Student: The target is a class I SAM-dependent methyltransferase from Pantoea sp. Pa-EAmG.

Target sequence: EGLDGAPEWPALRAMLPDLKDLRVVDLGCGYGWFCRYAQQHGAREVLGIDVSEKMLAQATAMTSSPNIRYQRADLDTLQLDKTYDLAYSSLALHYLSHIEPLFTTLYDALKPGGMLIFSCEHPIYTAPLQQQWIVDDQQQR

Starting binder: MKYKLIIVAIRKSEDDGELSATFRMRDDDGEIEEVELSFDASLDNDTGKAIMKAVFDEVNFELD

Modelled complex:
């Protein structure tokens, strides 16, 4: 459920800096689970970005803190008008067609001493094993 | 060797725009490896783009 249901979360959490008083941006924030986590752990300001209007509507409905904002944006063309102590993205960046402009934008938006943390999972890691599984589902093994 | 999950933490230095990247990679057996690399990205956008592409290409290579 939320972050605790994500297998990558324990490893991501271990790499996080102290969030107290930080300005944070969450790229591909979905329902805002990390945004709320960061605020609960002392972040001064959190911006959650996702392309999905439906996800952000749910994130907004689940969020009561005035320190968290949500913004619909396509990461392929993202512009940031503030600097951040932490940029965070869990399993969202491997969907992009052109990653270099985003990383350039993030480099410019990170404060001195700032950090970008992101995670990627190999989409094919389970595919060879899933191939047998998919055949069984389709053909009634 | 394949990695199931890669997490990257990129830190911008306080002084000169140098980047460091720490990779934490979990393999098929659940073992974690950690690697840290440093880059000079203070010069311009083209240098920053090249460094970021190299980091992303390394992630793709290690996931392969």
């Amino acid at each position: 459920e939320g972050l605790d249901g994500a297998p990558e979360w324990p490893a991501l959490r271990a790499m996080l800096p102290d969030l107290k008083d930080l300005r944070v941006v969450d790229l591909g924030c979905g329902y805002g689970w990390f945004c709320r986590y960061a605020q609960q752990h002392g972040a001064r300001e959190v911006l959650g970005i996702d392309v999905s209007e439906k996800m952000l509507a749910q994130a907004t409905a689940m969020t009561s803190s005035p320190n968290i904002r949500y913004q619909r944006a396509d990461l392929d063309t993202l512009q940031l008008d503030k600097t951040y102590d932490l940029a965070y993205s869990s399993l969202a960046l491997h969907y992009l067609s052109h990653i270099e402009p985003l990383f350039t934008t993030l480099y410019d938006a990170l404060k001195p001493g700032g950090m970008l943390i992101f995670s990627c999972e190999h989409p094919i890691y389970t595919a060879p094993l899933q191939q047998q599984w998919i055949v069984d589902d389709q053909q009634q093994r | 060797m394949k990695y199931k999950l890669i997490i990257v933490a990129i830190r911008k230095s306080e002084d000169d725009g140098e980047l460091s990247a720490t990779f934490r990679m979990r393999d098929d057996d659940g073992e974690i490896e950690e690697v840290e690399l440093s880059f000079d990205a203070s010069l311009d956008n083209d240098t920053g783009k090249a460094i970021m592409k190299a980091v992303f290409d390394e992630v793709n290579f290690e996931l392969d």

All structures here are modeled, so every effect on binding is a prediction, not a measurement.

What does p.Lys12Tyr do in the binder's first strand?

Tutor: It is predicted to weaken binding. Binder Lys12 hydrogen-bonds to the backbone of target Tyr107 and Leu110. Tyrosine still rests against Tyr107, but loses those bonds and the backbone pairing with target Gly113, which probably explains the cost.

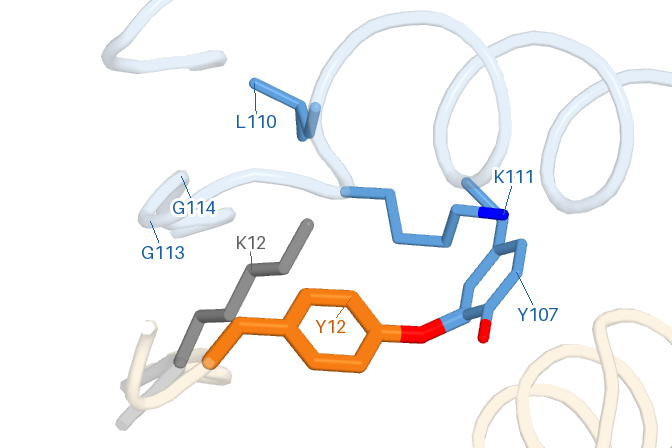
Binder p.Lys12Tyr is shown with the old side chain gray, the new one orange, and target Tyr107, Leu110, Lys111, Gly113 and Gly114 blue. These views use one predicted model apiece and draw its polar contacts as dashes; the text goes by what most predictions agree on, which may be fewer bonds.

Student: What about p.Val8Trp + p.Lys12Trp in that strand?

Tutor: The pair is computed to be strongly unfavorable. Binder Val8 normally lies against target Phe118, and Lys12 holds the target backbone. This candidate has no reliable bound arrangement, so contacts cannot apportion the blame.

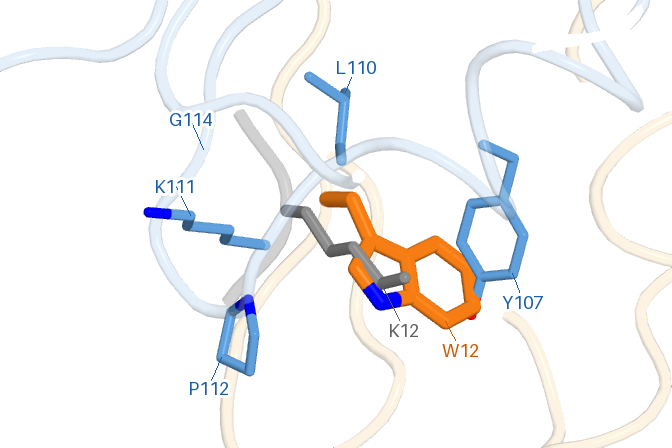
Binder p.Lys12Trp is overlaid on the earlier pose, near target Tyr107, Leu110 and Lys111.

Student: And p.Glu14Asp + p.Ser42Met, in the loops?

Tutor: Predicted binding is essentially unchanged. Binder Glu14 only grazes target Pro112 and Gly113, while aspartate hydrogen-bonds to the Gly113 backbone without evident benefit. Binder position 42 makes no lasting contact either way.

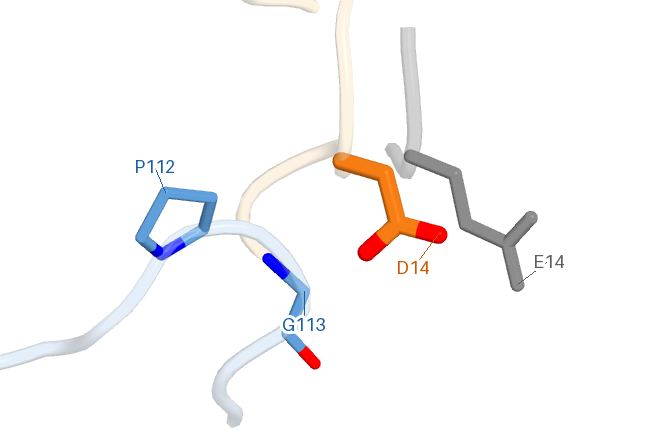
Binder p.Glu14Asp appears beside target Pro112 and Gly113.

Student: How does p.Met52Leu fare in the binder's helix?

Tutor: It is computed to be neutral. Leucine keeps methionine's contact with target Phe103 and adds Tyr107, apparently an even trade between similar hydrophobic side chains.

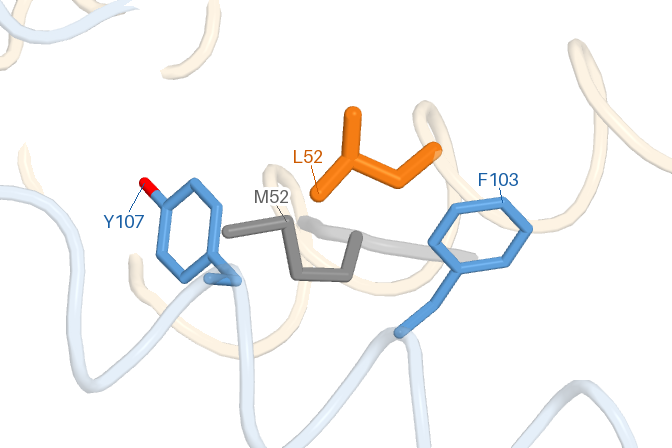
Binder p.Met52Leu is drawn with target Phe103 and Tyr107.

Student: What happens with p.Ile6Gln in the first strand?

Tutor: Predicted binding stays about level. The binder shifts, but both residues pair with target Cys120 through the backbone, which needs no particular side chain. The starting design remains our reference for comparison.

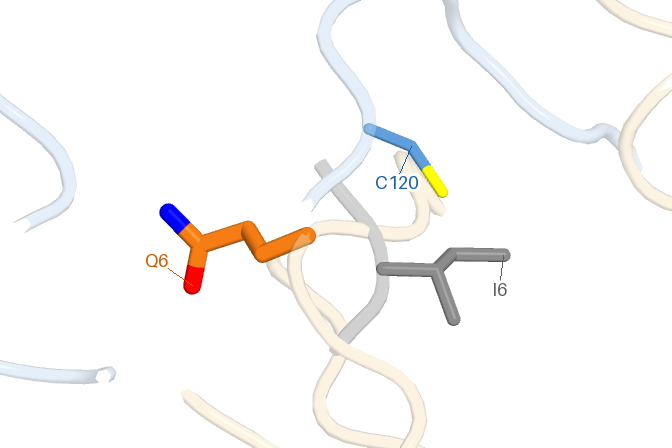
Binder p.Ile6Gln is shown beside target Cys120.

Student: And p.Leu19Ala + p.Met52Tyr?

Tutor: This candidate is predicted to strengthen binding and becomes the reference. In the second strand, alanine retains leucine's contact with target Tyr107. Where binder Met52 meets only target Phe103, tyrosine also reaches Ile99, Glu100, Leu129, Gln130 and Trp133. The binder resettles, bringing its Ile10 and Thr47 against target Tyr107. Broader aromatic coverage and reduced bulk may both help, but neither substitution is isolated.

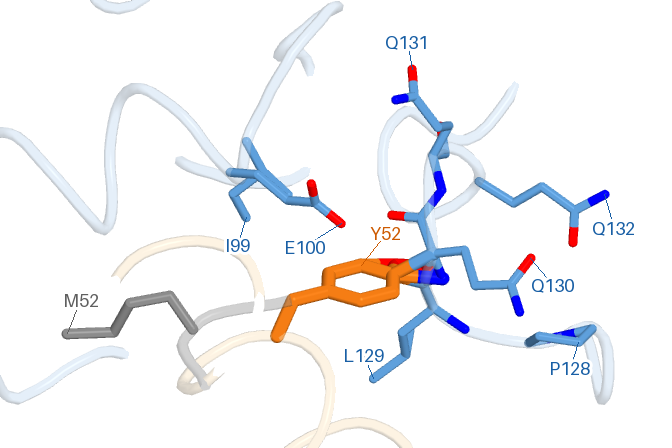
Binder p.Met52Tyr appears with target Ile99, Glu100 and Pro128 through Gln132.

Student: From there, what does p.Gly48Gln do in the helix?

Tutor: It is computed to be unfavorable. The backbone of binder Gly48 hydrogen-bonds to target Thr104. Glutamine bonds to target Tyr107 instead, and binder Ala19 and Ala41 lose touch with that residue. A side chain here may obstruct the helix's close approach.

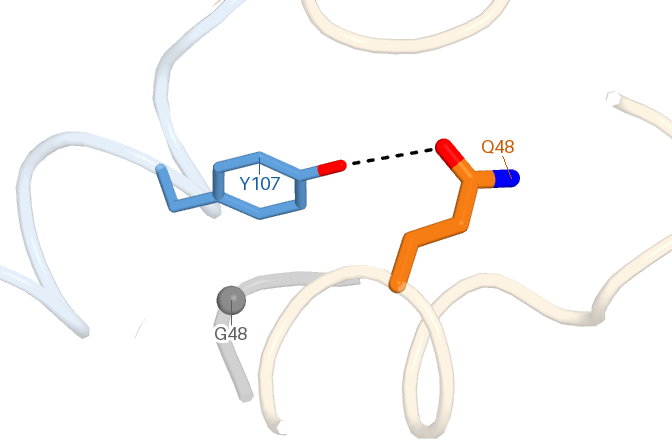
Binder p.Gly48Gln is drawn beside target Tyr107.

Student: What about p.Lys12Trp alone?

Tutor: It is predicted to weaken binding greatly. Backbone pairing with target Gly113 and Gly114 survives, but lysine's hydrogen bonds and packing with target Tyr107 and Leu110 disappear. The site seems to suit a slender chain whose amino group can reach backbone carbonyls.

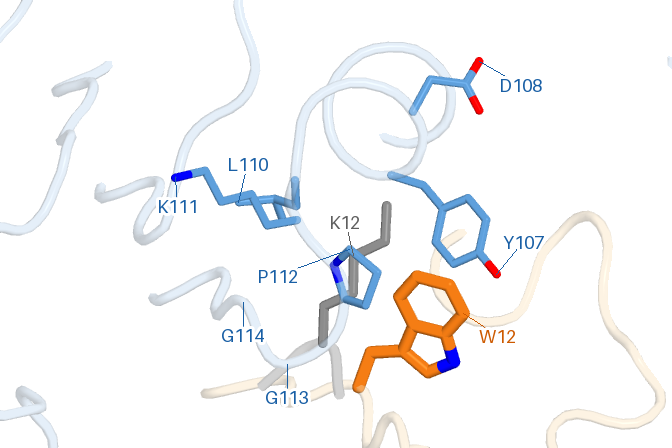
Binder p.Lys12Trp is shown with target Tyr107, Asp108 and Leu110 through Gly114.

Student: And p.Ile51Leu + p.Phe56Arg, both in the helix?

Tutor: Together they are computed to be unfavorable. Binder Ile51 touches target Phe103 and Tyr107, whereas leucine keeps only Tyr107. Neither residue at binder position 56 holds a stable target contact here. Losing Phe103 may matter, though arginine could also disturb the binder itself.

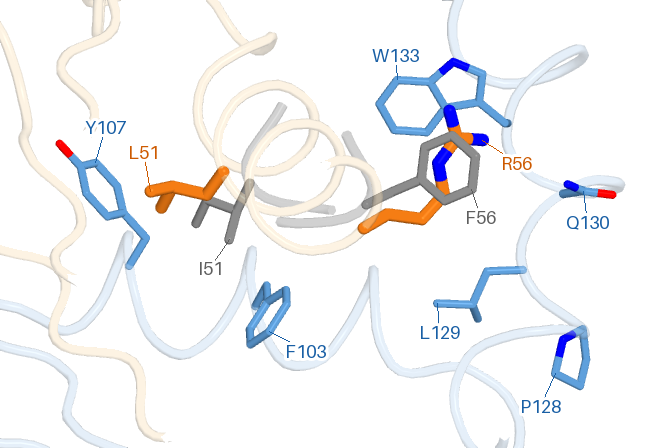
Binder p.Ile51Leu + p.Phe56Arg appears with target residues including Phe103, Tyr107 and Trp133.

Student: How does p.Gly48Lys compare with the reference?

Tutor: It is predicted to weaken binding sharply. Lysine merely brushes target Thr104, without glycine's backbone hydrogen bond, and binder Ala41 again leaves target Tyr107. As with glutamine, there seems to be too little room.

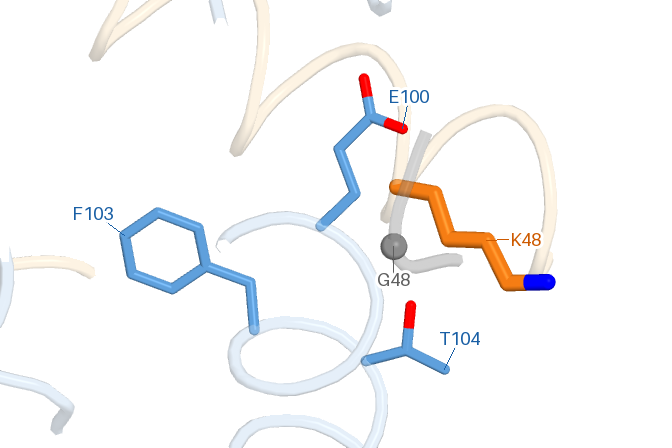
Binder p.Gly48Lys is drawn with target Glu100, Phe103 and Thr104.

Student: What does p.Ile7Ala do in the first strand?

Tutor: It is computed to be favorable and joins the reference. Isoleucine presses against target Ala11, Leu12, Met15 and Ser119, which alanine only skims. As the binder shifts, its Leu5 gains target Cys120 and its Ile6 gains target Ala11 and Glu121, although its Lys4 loses a backbone bond to target His122. Less bulk plausibly lets the strand seat better.

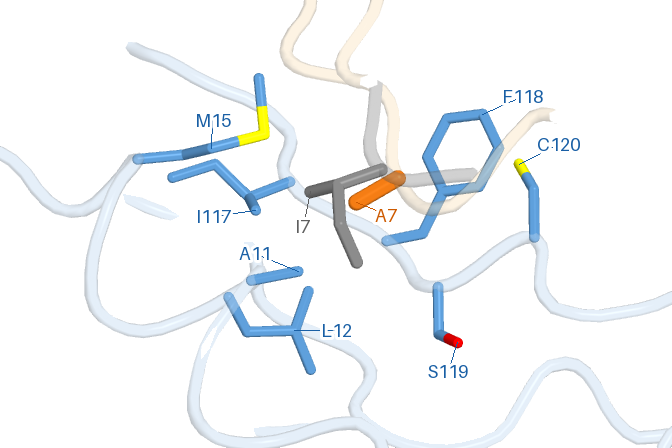
Binder p.Ile7Ala is shown with target Ala11, Leu12, Met15 and Ile117 through Cys120.

Student: And p.Ala19Ile + p.Ser38Ile?

Tutor: This candidate is predicted to weaken binding substantially. Binder position 19 still meets target Tyr107, but binder Ile10 loses that contact, and binder Thr47 leaves target Thr104. Position 38, in the binder's third strand, has no persistent contact before or after. Crowding around Tyr107 is a possible cause.

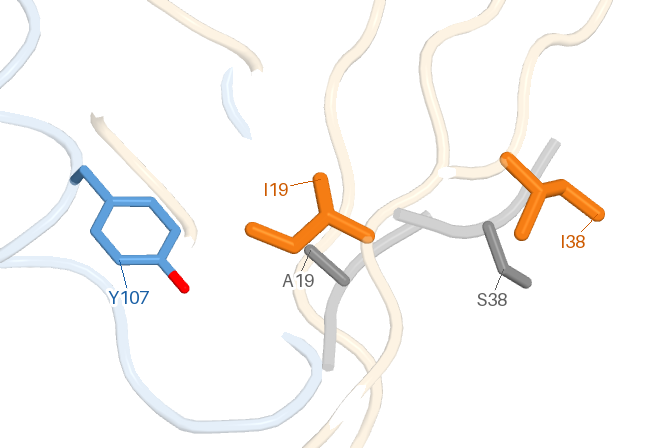
Binder p.Ala19Ile + p.Ser38Ile appears with target Tyr107.

Student: What about p.Phe56Val?

Tutor: It is computed to be unfavorable. In the current reference, binder Phe56 leans on target Trp133. Valine loses that aromatic contact, presumably because it is too short.

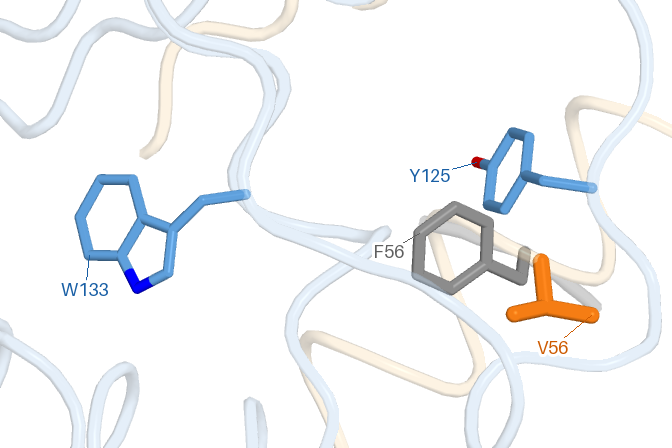
Binder p.Phe56Val is drawn with target Tyr125 and Trp133.

Student: How does p.Ile51Met fare?

Tutor: It is predicted to weaken binding. Methionine keeps target Phe103 but loses Tyr107, the reverse of leucine earlier. Isoleucine's shape seems suited to bridging both rings.

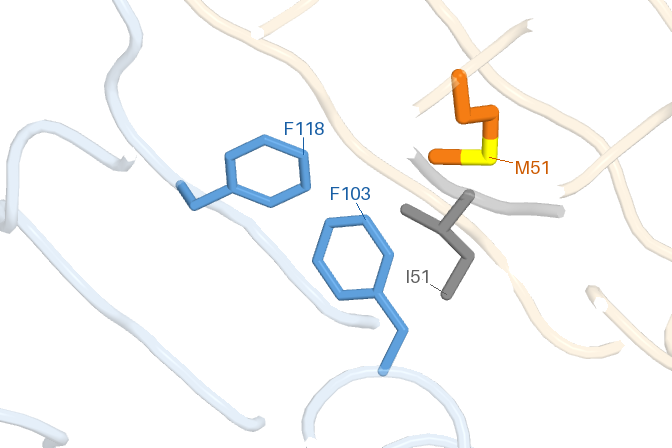
Binder p.Ile51Met is shown with target Phe103 and Phe118.

Student: And p.Ala19Ile + p.Asp64Asn?

Tutor: The combination is computed to be strongly unfavorable. Binder position 19 stays on target Tyr107, while binder Ile10 and Ala41 lose it. The binder's terminal residue 64 engages no target residue consistently in either form. Both Ile19 candidates suggest that branched bulk fits poorly here, though neither isolates it.

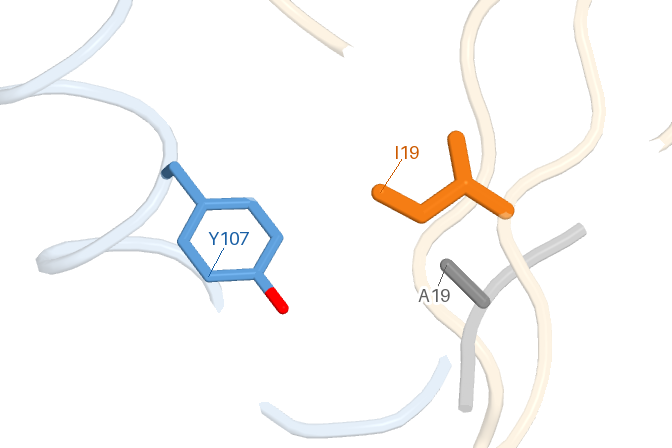
Binder p.Ala19Ile appears beside target Tyr107.

Student: What does p.Ile6Gln do on this reference?

Tutor: It is again computed to be neutral. Glutamine gives up target Glu121 but keeps the contact with target Ala11 and the backbone bond to Cys120.

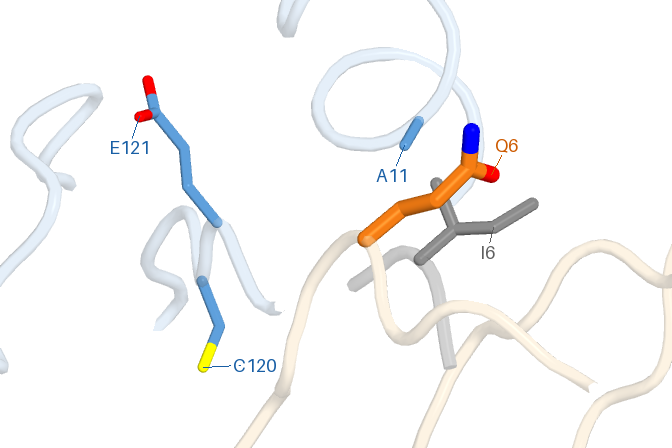
Binder p.Ile6Gln is drawn with target Ala11, Cys120 and Glu121.

Student: And p.Arg24Tyr, in the second strand?

Tutor: It is predicted to weaken binding greatly. Tyrosine keeps arginine's contacts with target Ala11 and Met15 and adds Ala14, so the contacts do not explain the loss.

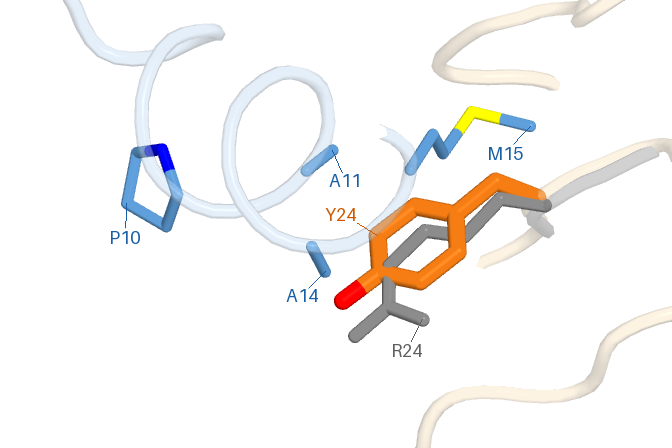
Binder p.Arg24Tyr is shown with target Pro10, Ala11, Ala14 and Met15.

Student: Which design comes out best overall?

Tutor: The one carrying p.Ile7Ala + p.Leu19Ala + p.Met52Tyr. It is predicted to bind far better than the start, with a confidently modeled interface.

Its sequence is: MKYKLIAVAIRKSEDDGEASATFRMRDDDGEIEEVELSFDASLDNDTGKAIYKAVFDEVNFELD

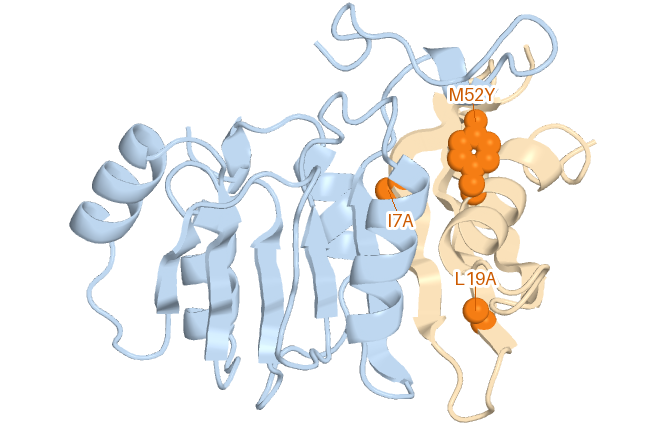
The final complex shows the target in pale blue and the binder in pale orange, with side chains that differ from the start as orange spheres.

Student: So what does this target want from a binder?

Tutor: The predictions favor a strand whose positions 6, 8 and 10 pair with the backbone of target Cys120, Phe118 and Leu116. Binder position 6 accepts isoleucine or glutamine, position 7 does better with a small alanine, and Val8 and Ile10 supply hydrophobic packing. Binder Lys12 secures the strand's end by bonding to the backbone of target Tyr107 and Leu110.

Against the target helix bearing Phe103, Thr104 and Tyr107, they favor binder Gly48 for close approach, Ile51 to span both rings, and aromatic Tyr52 together with small Ala19. Binder Phe56 reaches target Trp133, and binder Arg24 covers target Ala11 and Met15.

In the binder, the predictions argue against aromatics at 12, long side chains at 48, methionine at 51, valine at 56, tyrosine at 24 and probably isoleucine at 19.